# Designing a nanobody interface with a bacterial Fic protein

The target, the bacterial cell filamentation protein Fic, presents a largely helical surface on which basic, acidic and hydrophobic side chains lie close together. A binder must accommodate this mixture while offsetting the cost of displacing water from polar groups. All structures and binding effects described here come from computation, not experiment.

Target sequence: MNNSEILIYLAADGKIKIDVRLEDETVWLTQDHMAGLFGKSKKTISEHIRNIFSEREQDEQVVVRNFRTTTRHGAMPDKTQSREVQFYNLDMIISVGYRVKSHQGTQFRIWATQRLKEYIALTRTK

Starting nanobody: QVQLVESGGGSAQPGGSLRLSCAVSGSNFEILSMGWFRQAPGKQRELVARIYTASGTTNYADSVKGRFTISRDNGWNTVYLQSNSLKPEDSAVYYCNVFARDTTGYDNYSYWGQGTQVTVSS

Predicted structure:
């Protein structure tokens, strides 16, 4: 499993660094990472993710990946269901970021807006 | 904990049909989607079909559209894959997959069955 740390944005209480997986030209975060990023409980993040899927804002096939096969106790490899911690790509992270009501969520939305402005400037000058 | 039991695999002639079933049991989870993946020898595991519980929306691999149908019972305790017009390239181990929200720890998990072999004679 390949991990990277990147600086995504500055929060009022300092820089936020996240262990991320960089793959397929996007970042991948777990729910725990998003809870830390947005200053919300894992329960709140989980509820936002559930609602994002039920509202069809994101397609699970596109925005969710497994980057590790769960290693189970060796005595039961044939009888137990494996489970894997899920990672969510940038599209999902943005969707969650626009639903959270926190200072960290506000800082994320400011950061995302600036990135979009930079992109628009680039495509207009081509 | 979520447990998955697949059934319905086996051998078929080209043009034949098989119906795969996956029984889902356990407690303290909420199912977000159910589906089927397959893996042929030397190949990557690929999505075959998926159904989302909130919307009922389905998604199919291009290679099976029009031939395979995913469905479920009303209680979301069993997901089915009706596999018609089978071809030798459909031969693979088929895995039931459930994406579920843990209602106690609030993580989402992907759960996999042990797989069932489908063999279509050439």
């Amino acid at each position: 499993m390949n991990n990277s740390e990147i600086l995504i944005y500055l929060a009022a209480d300092g820089k936020i660094k996240i262990d991320v997986r960089l793959e397929d030209e996007t970042v991948w975060l777990t729910q725990d990472h998003m809870a830390g990023l947005f200053g919300k409980s894992k329960k709140t993040i989980s509820e936002h993710i559930r609602n994002i899927f039920s509202e069809r804002e994101q397609d699970e096939q596109v925005v969710v990946r497994n980057f590790r096969t769960t290693t189970r106790h060796g005595a039961m490899p044939d009888k137990t269901q494996s489970r894997e911690v899920q990672f969510y790509n940038l599209d999902m992270i943005i969707s969650v970021g626009y639903r959270v009501k926190s200072h960290q969520g506000t800082q994320f939305r400011i950061w995302a807006t600036q990135r979009l402005k930079e992109y628009i400037a680039l495509t207009r000058t081509k | 904990q979520v447990q998955l039991v697949e059934s319905g695999g086996g051998s078929a002639q080209p043009g034949g049909s098989l119906r795969l079933s996956c029984a889902v049991s356990g407690s303290n989870f909420e199912i977000l989607s159910m589906g089927w993946f397959r893996q042929a020898p030397g190949k990557q595991r690929e999505l075959v079909a998926r159904i989302y519980t909130a919307s009922g929306t389905t998604n199919y691999a291009d290679s099976v559209k029009g031939r395979f149908t995913i469905s479920r019972d009303n209680g979301w305790n069993t997901v089915y894959l009706q596999s018609n017009s089978l071809k030798p390239e459909d031969s693979a181990v088929y895995y039931c997959n459930v994406f579920a929200r843990d209602t106690t720890g609030y993580d989402n998990y992907s759960y996999w069955g042990q797989g069932t072999q489908v063999t279509v004679s050439s």

Numbering is sequential along each chain, with no antibody scheme applied. Mutations are always in the binder, and each variant is compared with the baseline, the best design up to that point.

## 1. CDR3 positions 99, 105 and 109

Phe99Tyr alters a ring that rests against target Phe53 and Glu60, while Gly105Arg and Tyr109Gln replace residues that only graze target Lys42 and Gln86, respectively. In this variant, the predicted interaction is weakened. No reliable binding geometry emerges. Arginine near Lys42 may be repelled, but the mutations cannot be separated.

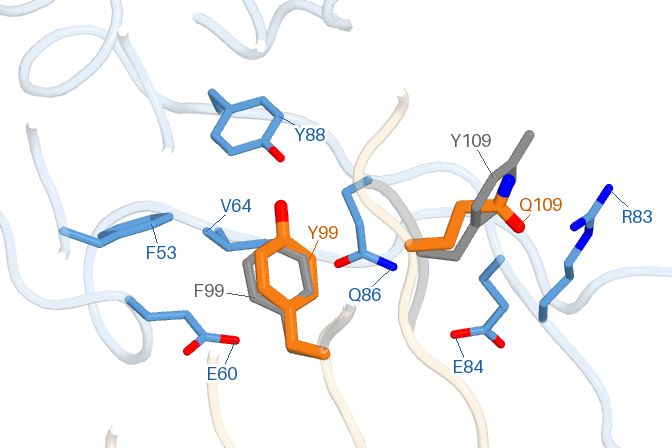
Phe99Tyr and Tyr109Gln are overlaid on the earlier pose near target Phe53, Glu60 and Gln86, with old side chains gray, new ones orange and target residues blue. These views use one predicted model apiece and draw its polar contacts as dashes; the text follows the consensus of the predictions, so the two can differ.

## 2. CDR1 position 30

Glu30Asn removes the carboxylate that forms a salt bridge with target Arg50. Due to this mutation, the modelled interaction is undermined. The binder cannot be placed with confidence, which suggests that a shorter, neutral amide does not replace the charge pair.

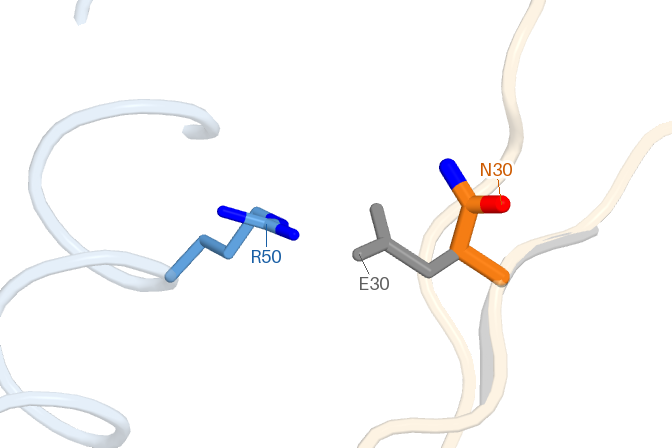
Glu30Asn is overlaid on the earlier pose beside target Arg50.

## 3. Tyrosines in CDR2 and CDR3

Tyr52Lys, Tyr109Glu and Tyr111Asp exchange rings for charges. Tyr52 skims target Asp59 and Glu60, Tyr109 skims target Gln86, and Tyr111 has no stable partner. With these installed, the nanobody is expected to be an inferior binder. Its placement is uncertain, and such sparse original contacts do not explain the loss.

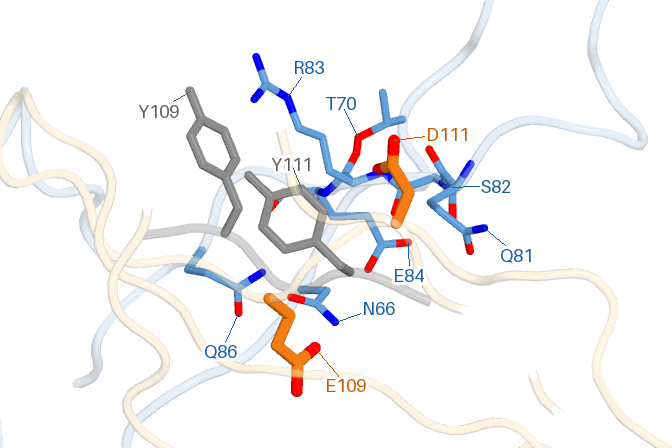
Tyr109Glu and Tyr111Asp are overlaid on the earlier pose near target Arg83, Glu84 and Gln86.

## 4. CDR3 position 106

Tyr106Trp enlarges a residue that lies against target Lys42 and Lys43 and hydrogen-bonds through its backbone to target Gln31 and Ser46. In this variant, the predicted interaction is essentially preserved, and the baseline stands. Tryptophan makes the same contacts, so the extra ring area apparently adds little.

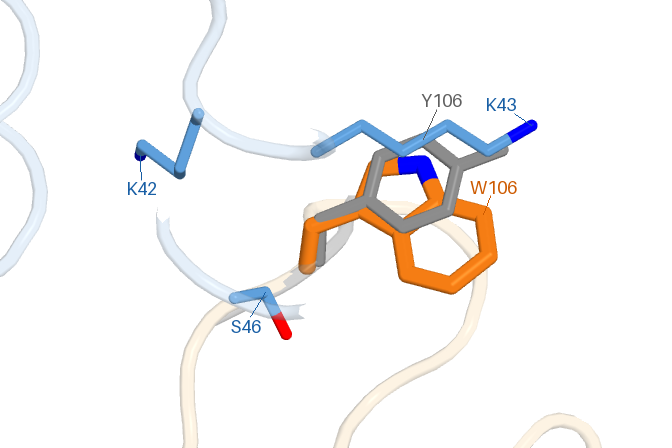
Tyr106Trp is shown with target Lys42, Lys43 and Ser46.

## 5. Charges in CDR2 and CDR3

Arg50Glu reverses a binder charge paired with target Glu60. Gly105Arg and Tyr109Arg add cations where contact with target Lys42 and Gln86 is marginal. Due to these mutations, the computed interaction is undermined. No dependable pose results. Repulsion between the new glutamate and Glu60 is plausible, although either arginine could contribute.

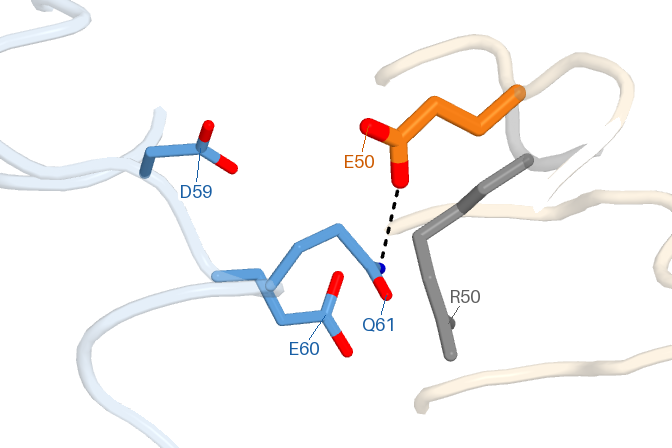
Arg50Glu is shown with target Asp59, Glu60 and Gln61.

## 6. CDR1 position 33

Ser33Arg replaces a small hydroxyl side chain that hydrogen-bonds to target Glu60. With it installed, the nanobody is predicted to be a far superior binder, and it becomes the baseline.

Arg33 takes over the salt bridge to Glu60 from binder Arg50, which now pairs with target Asp59 and hydrogen-bonds to target Gln61. Binder Thr57 also settles against target Arg56. The gain probably reflects this wider rearrangement, in which each of the neighbouring acids has its own cation.

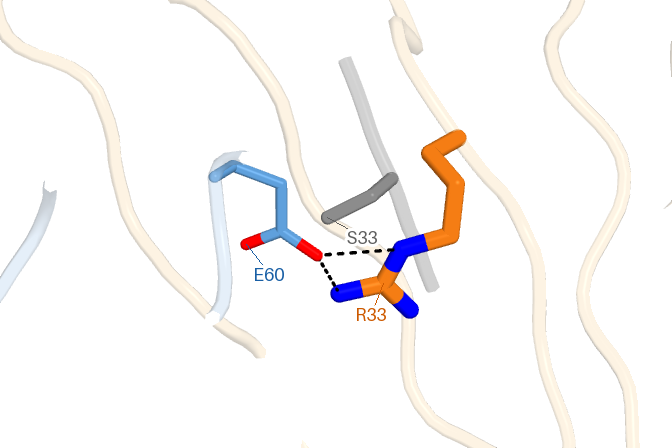
Ser33Arg is shown with target Glu60.

## 7. CDR3 positions 101, 105 and 108

This variant combines Arg101Tyr, Gly105Val and Asn108Phe. Arg101 hydrogen-bonds to target Ser46 but lies against the like-charged target Arg50. Gly105 and Asn108 make backbone hydrogen bonds to target Lys42 and Gln86, respectively, and Asn108 also bonds to target Tyr88. The modelled interaction is strengthened, and all three mutations are carried forward.

Tyr101 keeps the Ser46 bond and packs against target Arg50 without charge repulsion. Phe108 gives up the Tyr88 bond but covers target Ser46, Ile49, Arg50 and Phe53, while both backbone bonds persist. Binder Leu32 gains contact with Phe53, and binder Tyr106 loses Ser46. Nonpolar burial and reduced repulsion may both help.

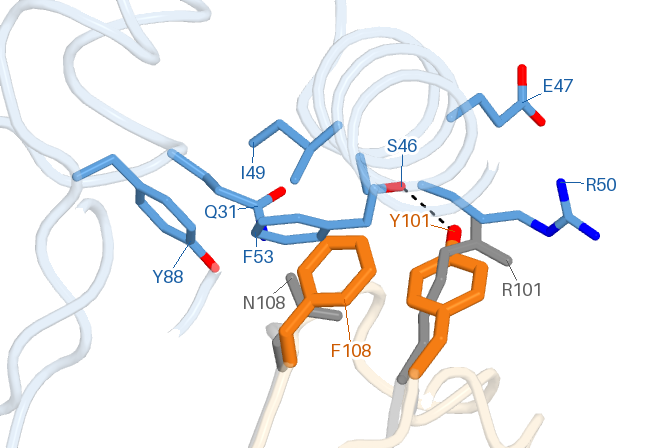
Asn108Phe and Arg101Tyr are shown with target Ser46, Ile49, Arg50 and Phe53.

## 8. Positions 50, 108 and 109

Arg50Lys changes the binder's partner for target Asp59 and Gln61, Phe108Tyr adds a hydroxyl to the ring on target Ile49 and Phe53, and Tyr109Thr shrinks a residue now resting on target Gln86. The predicted interaction is largely undisturbed, and the baseline is retained.

Lys50 pairs with both Asp59 and Glu60 of the target. Tyr108 keeps most of its packing but loses target Ser46 and the backbone bond to Gln86, which Thr109 hardly reaches. Gains and losses may cancel.

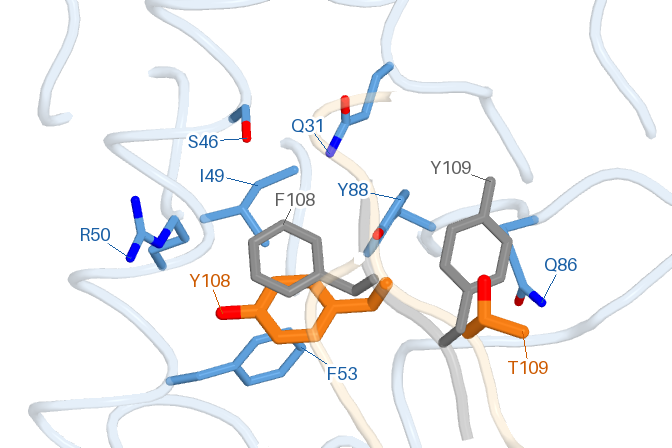
Phe108Tyr and Tyr109Thr are shown with target Ile49, Arg50, Phe53 and Gln86.

## 9. Positions 28, 106 and 107

Asn28Gly alters a CDR1 residue with no steady partner. Tyr106Asp replaces the ring against target Lys43, and Asp107Glu lengthens an acid that hydrogen-bonds to target Gln31 and Tyr88 and touches Gln86. With these installed, the nanobody is expected to be a superior binder, and it becomes the baseline.

Asp106 adds a salt bridge to Lys43 while keeping the backbone bond to Gln31. Glu107 retains its predecessor's contacts, and Gly28 stays out of contact. The new charge pair is the likeliest explanation, though it is not tested alone.

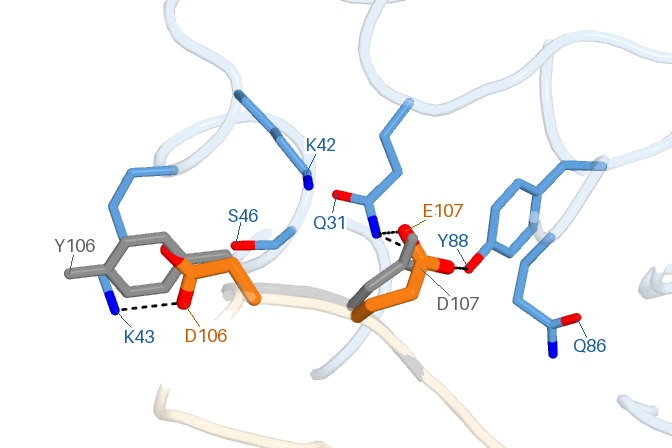
Asp107Glu and Tyr106Asp are shown with target Gln31, Lys43, Gln86 and Tyr88.

## 10. An amide at position 108

Phe108Asn restores the original residue in place of the ring covering target Ser46, Ile49, Arg50 and Phe53. In this variant, the predicted interaction is greatly weakened. The model finds no convincing pose. This single mutation shows that the baseline depends on Phe108, probably because a small polar amide cannot bury the same surface.

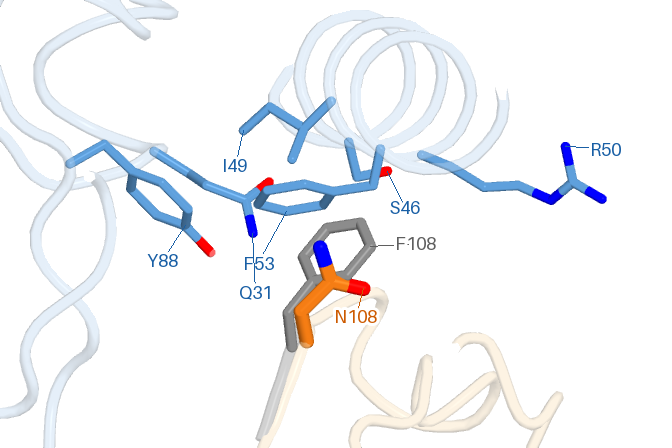
Phe108Asn is overlaid on the earlier pose near target Ser46, Ile49, Arg50 and Phe53.

## 11. Aromatics at positions 30, 105 and 106

Glu30Tyr and Asp106Phe replace the acids paired with target Arg50 and Lys43, and Val105Tyr enlarges a residue whose backbone bonds to target Lys42. Due to these mutations, the computed interaction is undermined.

Packing and backbone bonds survive at these positions, but both salt bridges disappear. Binder Glu107 pairs with Lys42 and leaves target Gln86 and Tyr88. The rings apparently fail to compensate for the lost polar contacts.

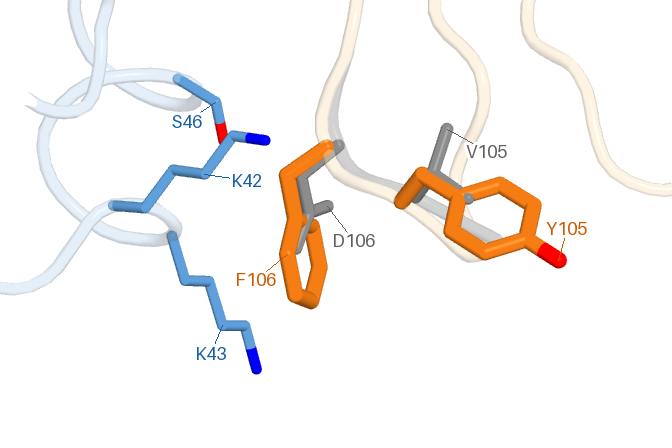
Asp106Phe and Val105Tyr are shown with target Lys42, Lys43 and Ser46.

## 12. Positions 52, 107 and 108

Tyr52Phe removes a hydroxyl from a ring now against target Arg56. Glu107Asp shortens the acid bonded to target Gln31 and Tyr88, and Phe108Leu replaces the ring on target Ile49 and Phe53. With these installed, the nanobody is predicted to be a far inferior binder.

Phe52 leaves Arg56, and Asp107 loses its hydrogen bonds. Leu108 touches only target Ser46 and Ile49. Because aspartate at 107 makes those bonds in an earlier baseline, reduced coverage by leucine is the stronger suspect, but it is not isolated.

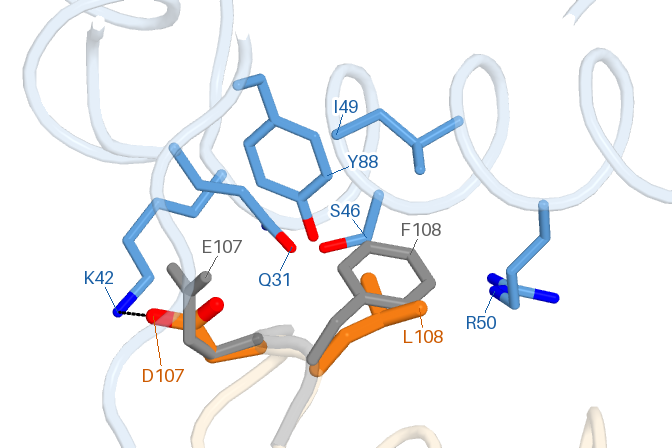
Phe108Leu and Glu107Asp are shown near target Gln31, Ser46, Ile49 and Tyr88, with the old binder overlaid on the new pose.

## 13. Glycine at position 108

Phe108Gly deletes the side chain that spans target Ser46, Ile49, Arg50 and Phe53. In this variant, the modelled interaction is greatly weakened. No trustworthy pose remains. Glycine may loosen the loop, but the similar result with asparagine points to lost packing as the shared cause.

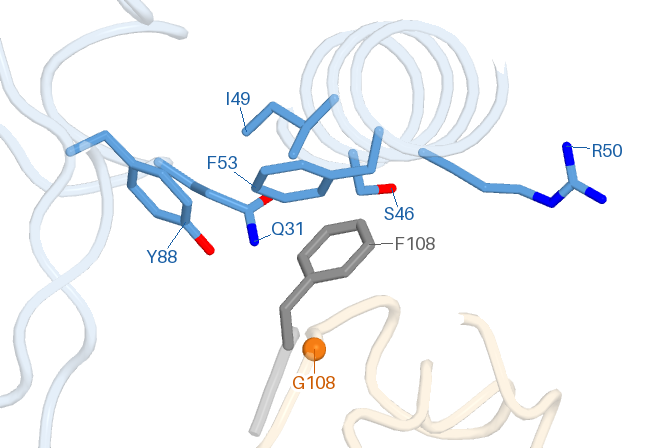
Phe108Gly is overlaid on the earlier pose near target Ser46, Ile49, Arg50 and Phe53.

## 14. Positions 32, 52 and 109

Leu32Phe, Tyr52Met and Tyr109Asp change residues that lie against target Phe53, Arg56 and Gln86, respectively. Due to these mutations, the predicted interaction is severely undermined. The binding geometry is unresolved, so crowding at position 32 cannot be distinguished from loss of either tyrosine.

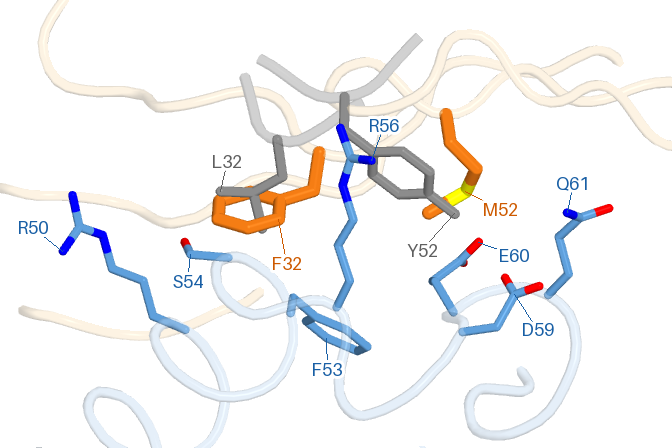
Leu32Phe and Tyr52Met are shown with target Phe53, Arg56, Asp59 and Glu60.

## 15. Positions 30, 52 and 99

Glu30Asp shortens the partner of target Arg50, Tyr52Val removes the ring on target Arg56, and Phe99Tyr adds a hydroxyl near target Phe53 and Glu60. With these installed, the nanobody is expected to be a far inferior binder.

Asp30 keeps the salt bridge but loses its packing, and Val52 has no stable contact. Tyr99 gains a hydrogen bond to target Gln86, while binder Glu107 leaves Gln86 and Tyr88 for Lys42. Framework Phe37 also loses target Gln61. These dispersed losses probably outweigh the new bonds.

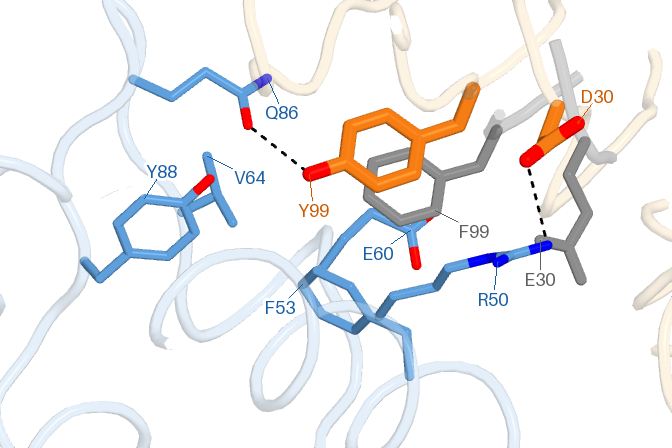
Phe99Tyr and Glu30Asp are shown with target Arg50, Phe53, Glu60 and Gln86.

## The resulting design

Variant 9 is the best design, with a confidently modelled interface and much stronger predicted binding than the start. It carries Asn28Gly, Ser33Arg, Arg101Tyr, Gly105Val, Tyr106Asp, Asp107Glu and Asn108Phe.

Final sequence: QVQLVESGGGSAQPGGSLRLSCAVSGSGFEILRMGWFRQAPGKQRELVARIYTASGTTNYADSVKGRFTISRDNGWNTVYLQSNSLKPEDSAVYYCNVFAYDTTVDEFYSYWGQGTQVTVSS

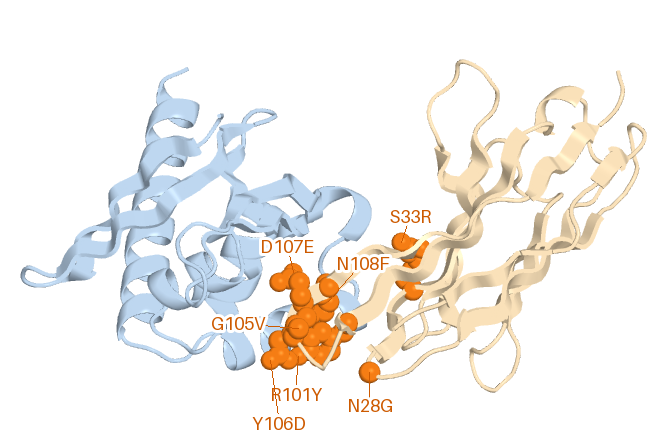
The final complex shows the target in pale blue, the binder in pale orange and side chains that differ from the start as orange spheres.

## What the target requires

The predictions favor an aromatic ring at binder position 108 over target Ile49, Arg50 and Phe53, supported by binder Leu32 and Phe99. Around it, they favor matched charges: Arg33 for target Glu60, arginine or perhaps lysine at 50 for target Asp59, Glu30 for target Arg50, and Asp106 for target Lys43. Single mutations support positions 30, 33 and 108, while the other preferences are inferred from combinations and contacts.

The favored design also places a neutral Tyr101 against target Arg50, Tyr52 against target Arg56, and Glu107 within hydrogen-bonding reach of target Gln31 and Tyr88. The predictions argue against small residues at 108 and loss of the acid at 30, and more tentatively against replacing Tyr52 or placing like charges opposite the target's acidic and basic patches.